# Recognition of a GIY-YIG domain by an antibody Fv

A protein surface that mixes charged side chains with nonpolar ones poses a problem of exchange: every polar group a binder buries gives up water and needs a new partner, while nonpolar groups need a close fit. The site considered here, on a GIY-YIG domain-containing protein from Alphaproteobacteria, is such a surface, spread across helices, strands and loops.

Target sequence: MRQFYVYILAKHRHGALYIGVTNDLIRRVYEHREGLAPGFTKWQGIKQLVYYEQHATAATAIQREKTMKGWPRAWKIQTIEELNPTWTDLYEEICR

Starting Fv: VH: EVQLQESGTELVKPGASVKISCKASGYLSSENLAHWVKQRPEQGLEWIGYILQNVGETKYNEKFKVKATLTADQSSSTAYMQLNSLTSEDSAVYFCKRQELHDSAIEYWGQGTTLTVSS VL: DIELTQSPSSLSASLGGKVTITCKASQDVNNNIGWYQHKPGKGPRLLIHYASNLQPGIPSRFRGSGSGRDYSFSISNLEGGDIATYYCLQDFDGETFGGGTKLEIK

HC and LC denote the binder's heavy and light chains, each numbered sequentially. Residues without a chain label belong to the target. All structures and changes in binding come from computation, not experiment. Each variant is made from, and compared with, the template, meaning the best design so far.

## HC N54D

With HC N54D, predicted affinity is essentially unchanged. In CDR-H2, aspartate donates no charge pairing of its own and simply keeps the hydrogen bond that HC Asn54 makes to Asn23. HC Val55 loses its packing on Phe4. The starting design remains the template.

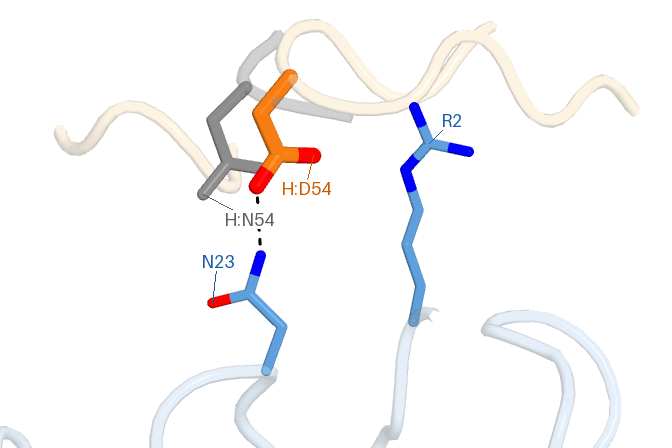
HC N54D near Arg2 and Asn23, with the old side chain gray, the new one orange and target residues blue. In every panel, a dashed line is a polar contact in that particular model; the text counts only contacts that most of the models share.

## LC D93T

LC D93T is predicted to be harmless. LC Asp93, in CDR-L3, only grazes Gln63, and threonine finds no lasting partner. The pose shifts, trading some heavy-chain contacts for others, and the mutation is not kept.

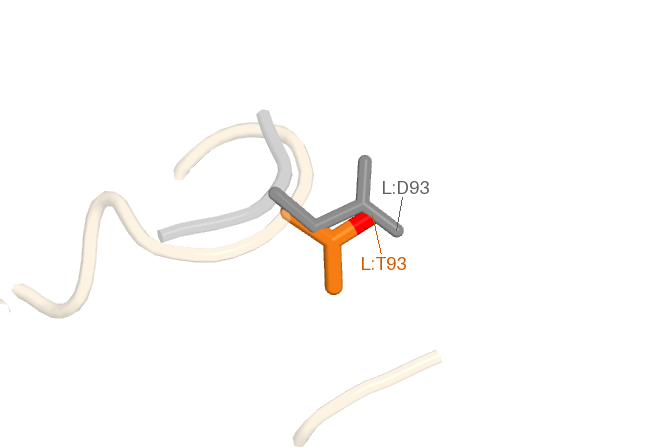
LC D93T, with the old binder laid onto the new pose and no target residue close enough to draw.

## HC V55E

HC V55E brings a large predicted loss. HC Val55 rests against Arg2 and Phe4, whereas glutamate just brushes Asn23. The pose shifts, and HC Glu31 loses its salt bridge to Arg28. A carboxylate may be poorly suited to this partly nonpolar spot.

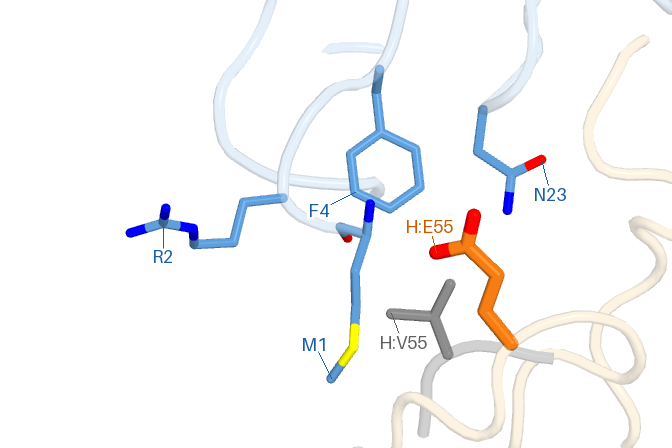
HC V55E near Met1, Arg2, Phe4 and Asn23.

## LC N32K

Predicted affinity is lower with LC N32K. In CDR-L1, lysine exchanges the asparagine's packing on Lys66 for hydrogen bonds to Gln63 and Thr67. Adding positive charge near Lys66 may offset these bonds, as may the loss of the HC Glu31 salt bridge to Arg28.

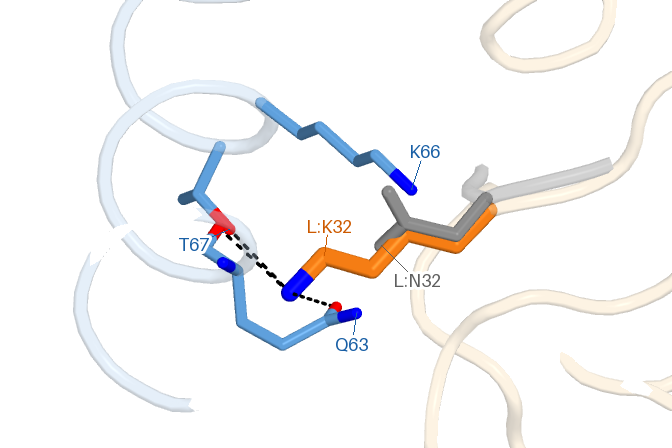
LC N32K near Gln63, Lys66 and Thr67, with the old binder laid onto the new pose.

## HC E57V

HC E57V makes little predicted difference. HC Glu57 packs on Thr57 and Ala58 and hydrogen-bonds to the backbone of Ala58 and Ala59. Valine instead lies against Arg2 in a shifted pose, where HC Val55 gains a backbone hydrogen bond to that arginine. The exchange appears even, and the template stands.

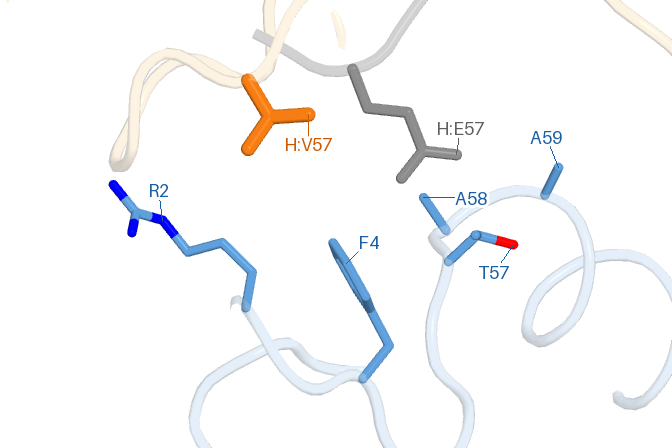
HC E57V near Arg2, Phe4, Thr57, Ala58 and Ala59.

## HC Y50G

The HC Y50G variant is far less likely to bind, by the model, which finds no reliable pose. HC Tyr50 makes only glancing contact with Ala59 and Ile62, too little to explain this. Its ring may support CDR-H2, which glycine would leave more flexible.

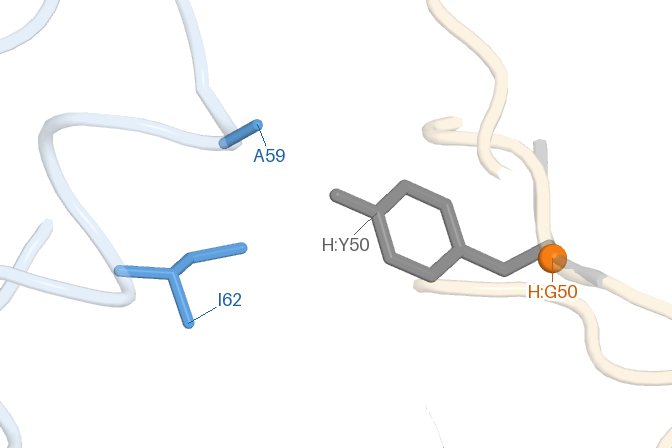
HC Y50G near Ala59 and Ile62, with the variant laid onto the earlier design's pose.

## HC L52W

HC L52W gives a predicted gain. Leucine packs only on Phe4, while tryptophan also reaches Thr22, Asn23, Ala58 and Ile62, and HC Tyr50 now settles against Ile62. The broad indole probably fills space that leucine leaves open between the target's strands and helix. This variant becomes the template.

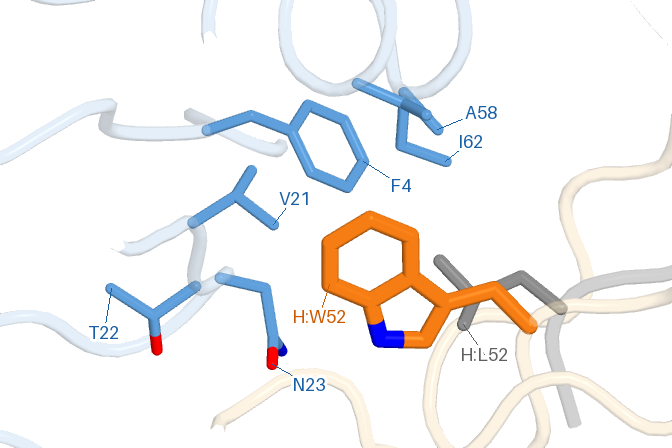
HC L52W among Phe4, Val21, Thr22, Asn23, Ala58 and Ile62.

## HC E31H + HC V55D

Together, HC E31H + HC V55D are predicted to be harmful. In CDR-H1, histidine keeps the glutamate's contact with Thr22 but loses its salt bridges to Arg27 and Arg28 and its hold on Asn23. HC Asp55 still packs on Arg2 and Phe4, adding a salt bridge to Arg2 and a hydrogen bond to Asn23. Leaving the arginine pair without that carboxylate is a plausible cost, though neither mutation is tested alone.

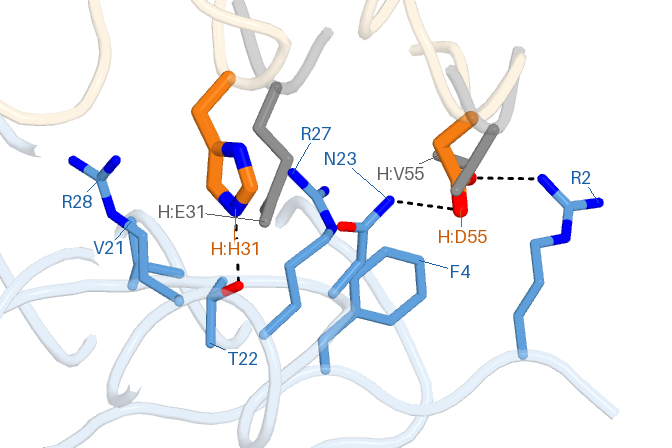
HC E31H + HC V55D near Arg2, Phe4, Thr22, Asn23, Arg27 and Arg28.

## HC N54E

Predicted affinity is higher with HC N54E. Glutamate preserves the hydrogen bond to Asn23 and adds a salt bridge to Arg27, while HC Ser30 loses its hydrogen bond to that arginine. The longer acid seems to give Arg27 a better partner, and the mutation joins HC L52W in the template.

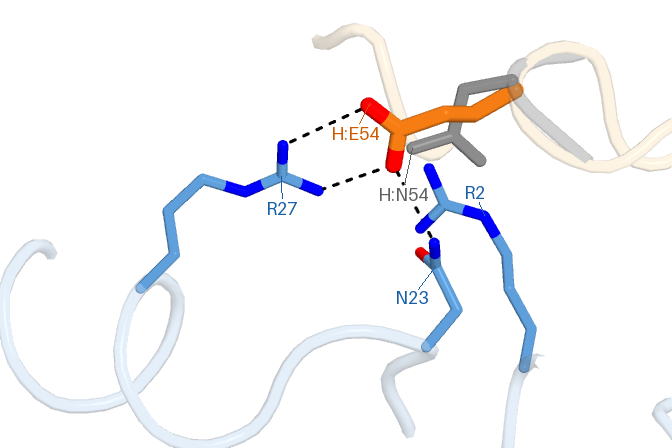
HC N54E near Arg2, Asn23 and Arg27.

## LC F92Y

LC F92Y is predicted to be neutral. Either ring packs on Gln63 and Lys66, and the added hydroxyl bonds to Thr67, while HC His102 loses a hydrogen bond to the Pro38 backbone. The new bond may merely replace one to water. Phenylalanine stays.

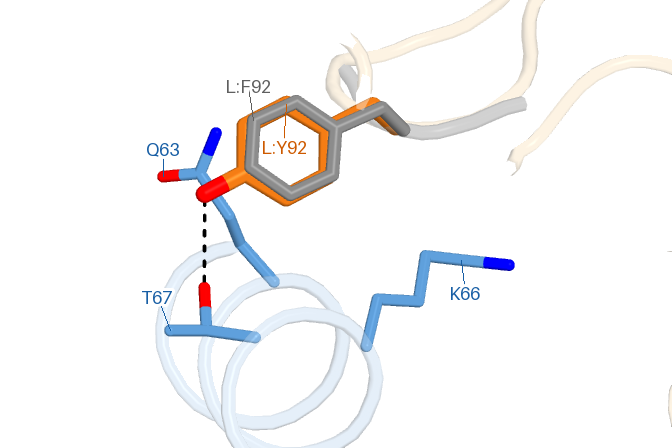
LC F92Y near Gln63, Lys66 and Thr67.

## HC E31D + LC N30K

A large predicted loss follows HC E31D + LC N30K. The shorter HC Asp31 retains Thr22 and Arg28 but no longer engages Asn23 or Arg27. LC Lys30 gives up the asparagine's hydrogen bonds to the backbone of Lys66 and Thr67 and forms nothing stable. This variant alone cannot divide the cost between them.

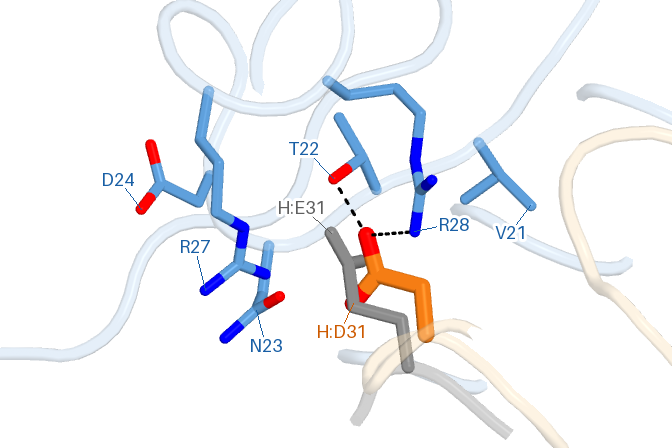
HC E31D near Thr22, Asn23, Arg27 and Arg28.

## HC Q99E + HC S104R

The CDR-H3 pair HC Q99E + HC S104R is predicted to be helpful. HC residue 99 has no steady target contact in either form. HC Ser104 only skims Lys69, whereas arginine forms a salt bridge with Glu65, despite lying near the like-charged Lys66. HC Trp52 also gains packing on Val21. The salt bridge is an attractive explanation, but the added acid could also favor this basic surface. Both mutations enter the template.

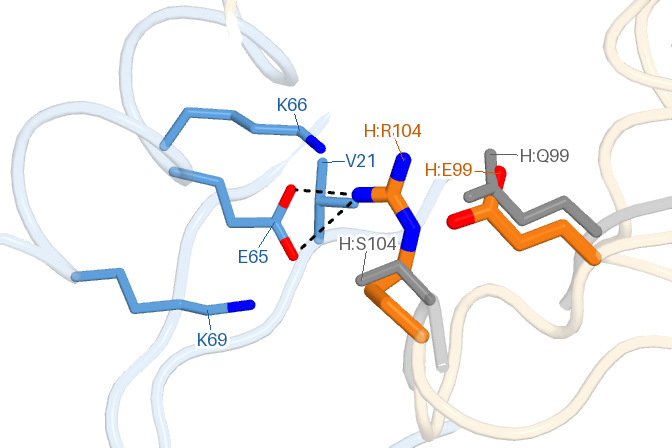
HC Q99E + HC S104R near Val21, Glu65, Lys66 and Lys69.

## HC E54Q + HC L101Q

By the model, the HC E54Q + HC L101Q variant is less likely to bind. HC Gln54 loses both the Arg27 salt bridge and the Asn23 hydrogen bond. HC Gln101, replacing a loosely touching leucine, bonds to Tyr18 and the Val21 backbone. The pose shifts, and HC Glu31 and HC Trp52 release Asn23. The losses around Asn23 and Arg27 may outweigh the new bonds, though the two mutations are not separated.

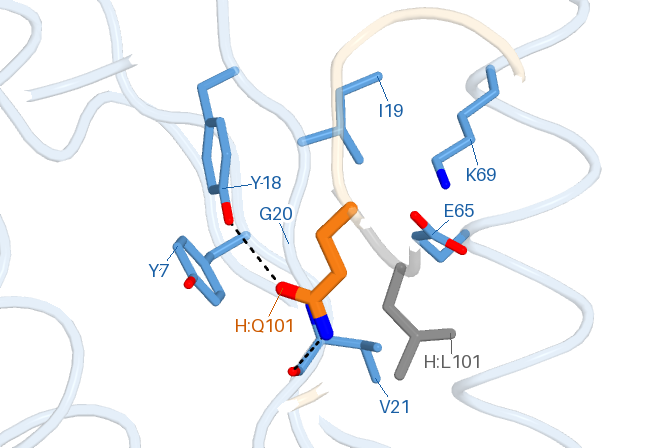
HC L101Q near Tyr18, Gly20 and Val21, with the old binder laid onto the new pose.

## HC E57Y + HC D103F

Predicted affinity is much lower with HC E57Y + HC D103F. Tyrosine packs along Thr57, Ala58 and Ala59 but forfeits the glutamate's Arg2 salt bridge and its bond to the Ala58 backbone. Phenylalanine loses the aspartate's hydrogen bond to the Phe40 backbone and scarcely meets Tyr18. HC Glu31 also lets go of Asn23 and Arg27. Removing two acids from a basic interface may be costly, but their shares are unknown.

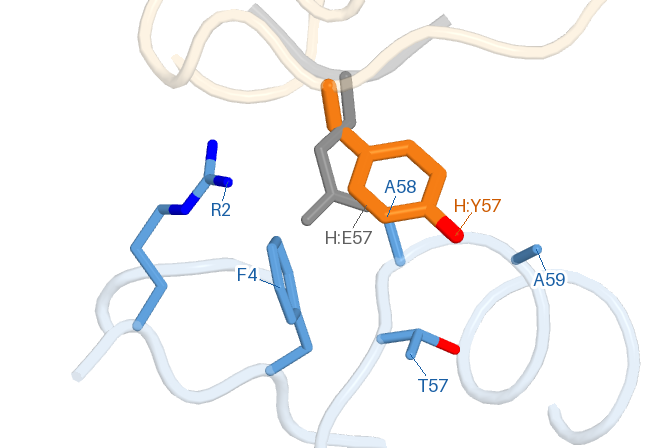
HC E57Y near Arg2, Phe4, Thr57, Ala58 and Ala59.

## LC N30K

Alone, LC N30K leaves predicted affinity about the same and is not kept. The asparagine's hydrogen bond to the Lys66 backbone disappears without replacement, so it seems dispensable. This points to HC E31D as the likelier cause of the earlier paired loss, although the template has since changed.

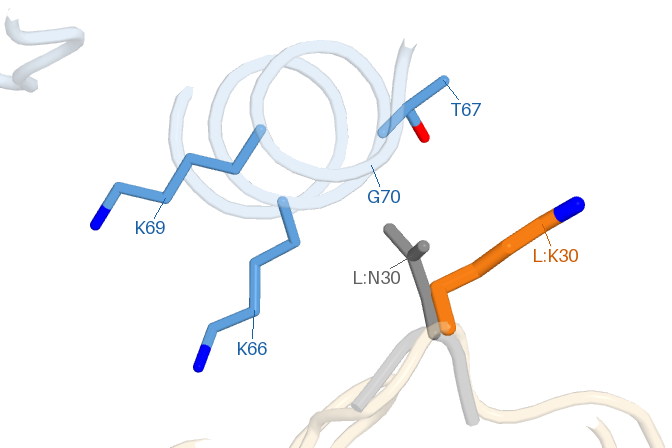
LC N30K near Lys66, Thr67, Lys69 and Gly70.

## HC E54D

HC E54D results in a predicted loss. Aspartate keeps both the Asn23 hydrogen bond and the Arg27 salt bridge, so the contacts do not explain it. The shorter side chain may reach them with poorer geometry, consistent with the lack of benefit from HC N54D.

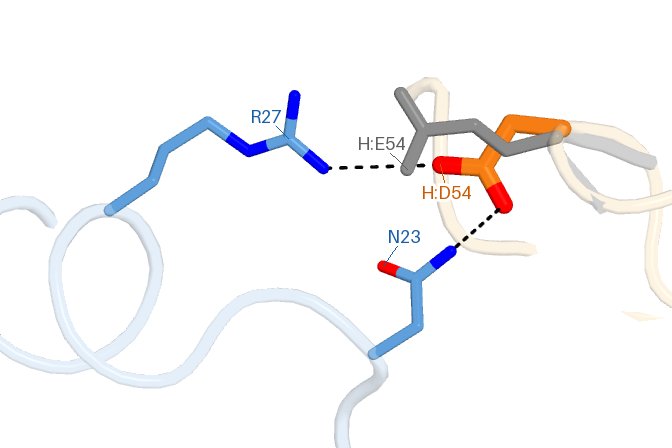
HC E54D near Asn23 and Arg27.

## HC W52H

HC W52H is predicted to be very harmful. Tryptophan spans Phe4, Val21, Thr22, Asn23, Ala58 and Ile62, while histidine only grazes Phe4, Asn23 and Ala58, and the pose shifts. A smaller, more polar ring probably cannot cover this surface, so the template keeps tryptophan.

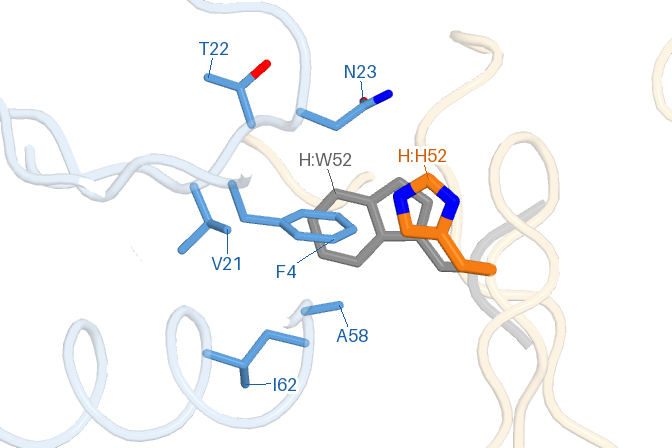
HC W52H among Phe4, Val21, Thr22, Asn23, Ala58 and Ile62.

## The resulting design

The best design carries HC L52W + HC N54E + HC Q99E + HC S104R. Its predicted affinity is far higher than that of the starting Fv, and its interface is modelled with confidence.

Final Fv: VH: EVQLQESGTELVKPGASVKISCKASGYLSSENLAHWVKQRPEQGLEWIGYIWQEVGETKYNEKFKVKATLTADQSSSTAYMQLNSLTSEDSAVYFCKREELHDRAIEYWGQGTTLTVSS VL: DIELTQSPSSLSASLGGKVTITCKASQDVNNNIGWYQHKPGKGPRLLIHYASNLQPGIPSRFRGSGSGRDYSFSISNLEGGDIATYYCLQDFDGETFGGGTKLEIK

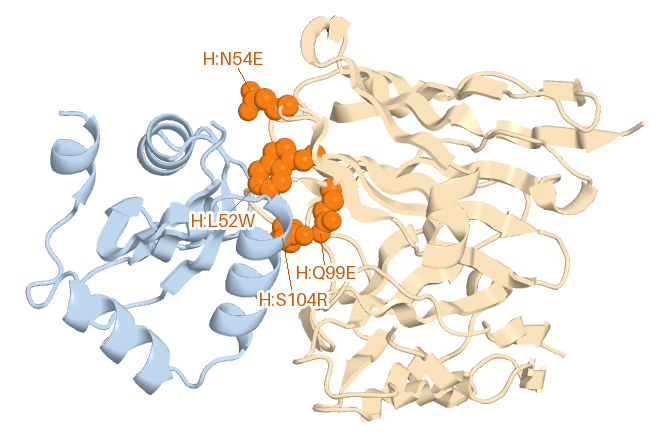
The final complex, with the target pale blue, the binder pale orange and the side chains that differ from the start as orange spheres.

## What the target asks of a binder

The predictions favor a large aromatic group with well-placed charges around it. Tryptophan at HC 52 covers the patch formed by Phe4, Val21, Ala58 and Ile62, with HC Tyr50 and HC Val55 alongside. Glutamates at HC 31 and HC 54 engage Asn23 and Arg27, and the former also pairs with Arg28. In CDR-H3, the favored combination is HC Glu99 with HC Arg104, which meets Glu65. LC Asp91 pairs with Lys66 in the final model, though its contribution is untested.

The predictions argue against a small polar ring at HC 52, glycine at HC 50, glutamate at HC 55 and lysine at LC 32. They also disfavor shortening HC Glu54 and, less directly, replacing HC Glu31 or exchanging both HC Glu57 and HC Asp103 for aromatics. LC positions 30, 92 and 93 tolerate the single mutations tried, and an extra hydrogen bond does not by itself ensure a predicted gain.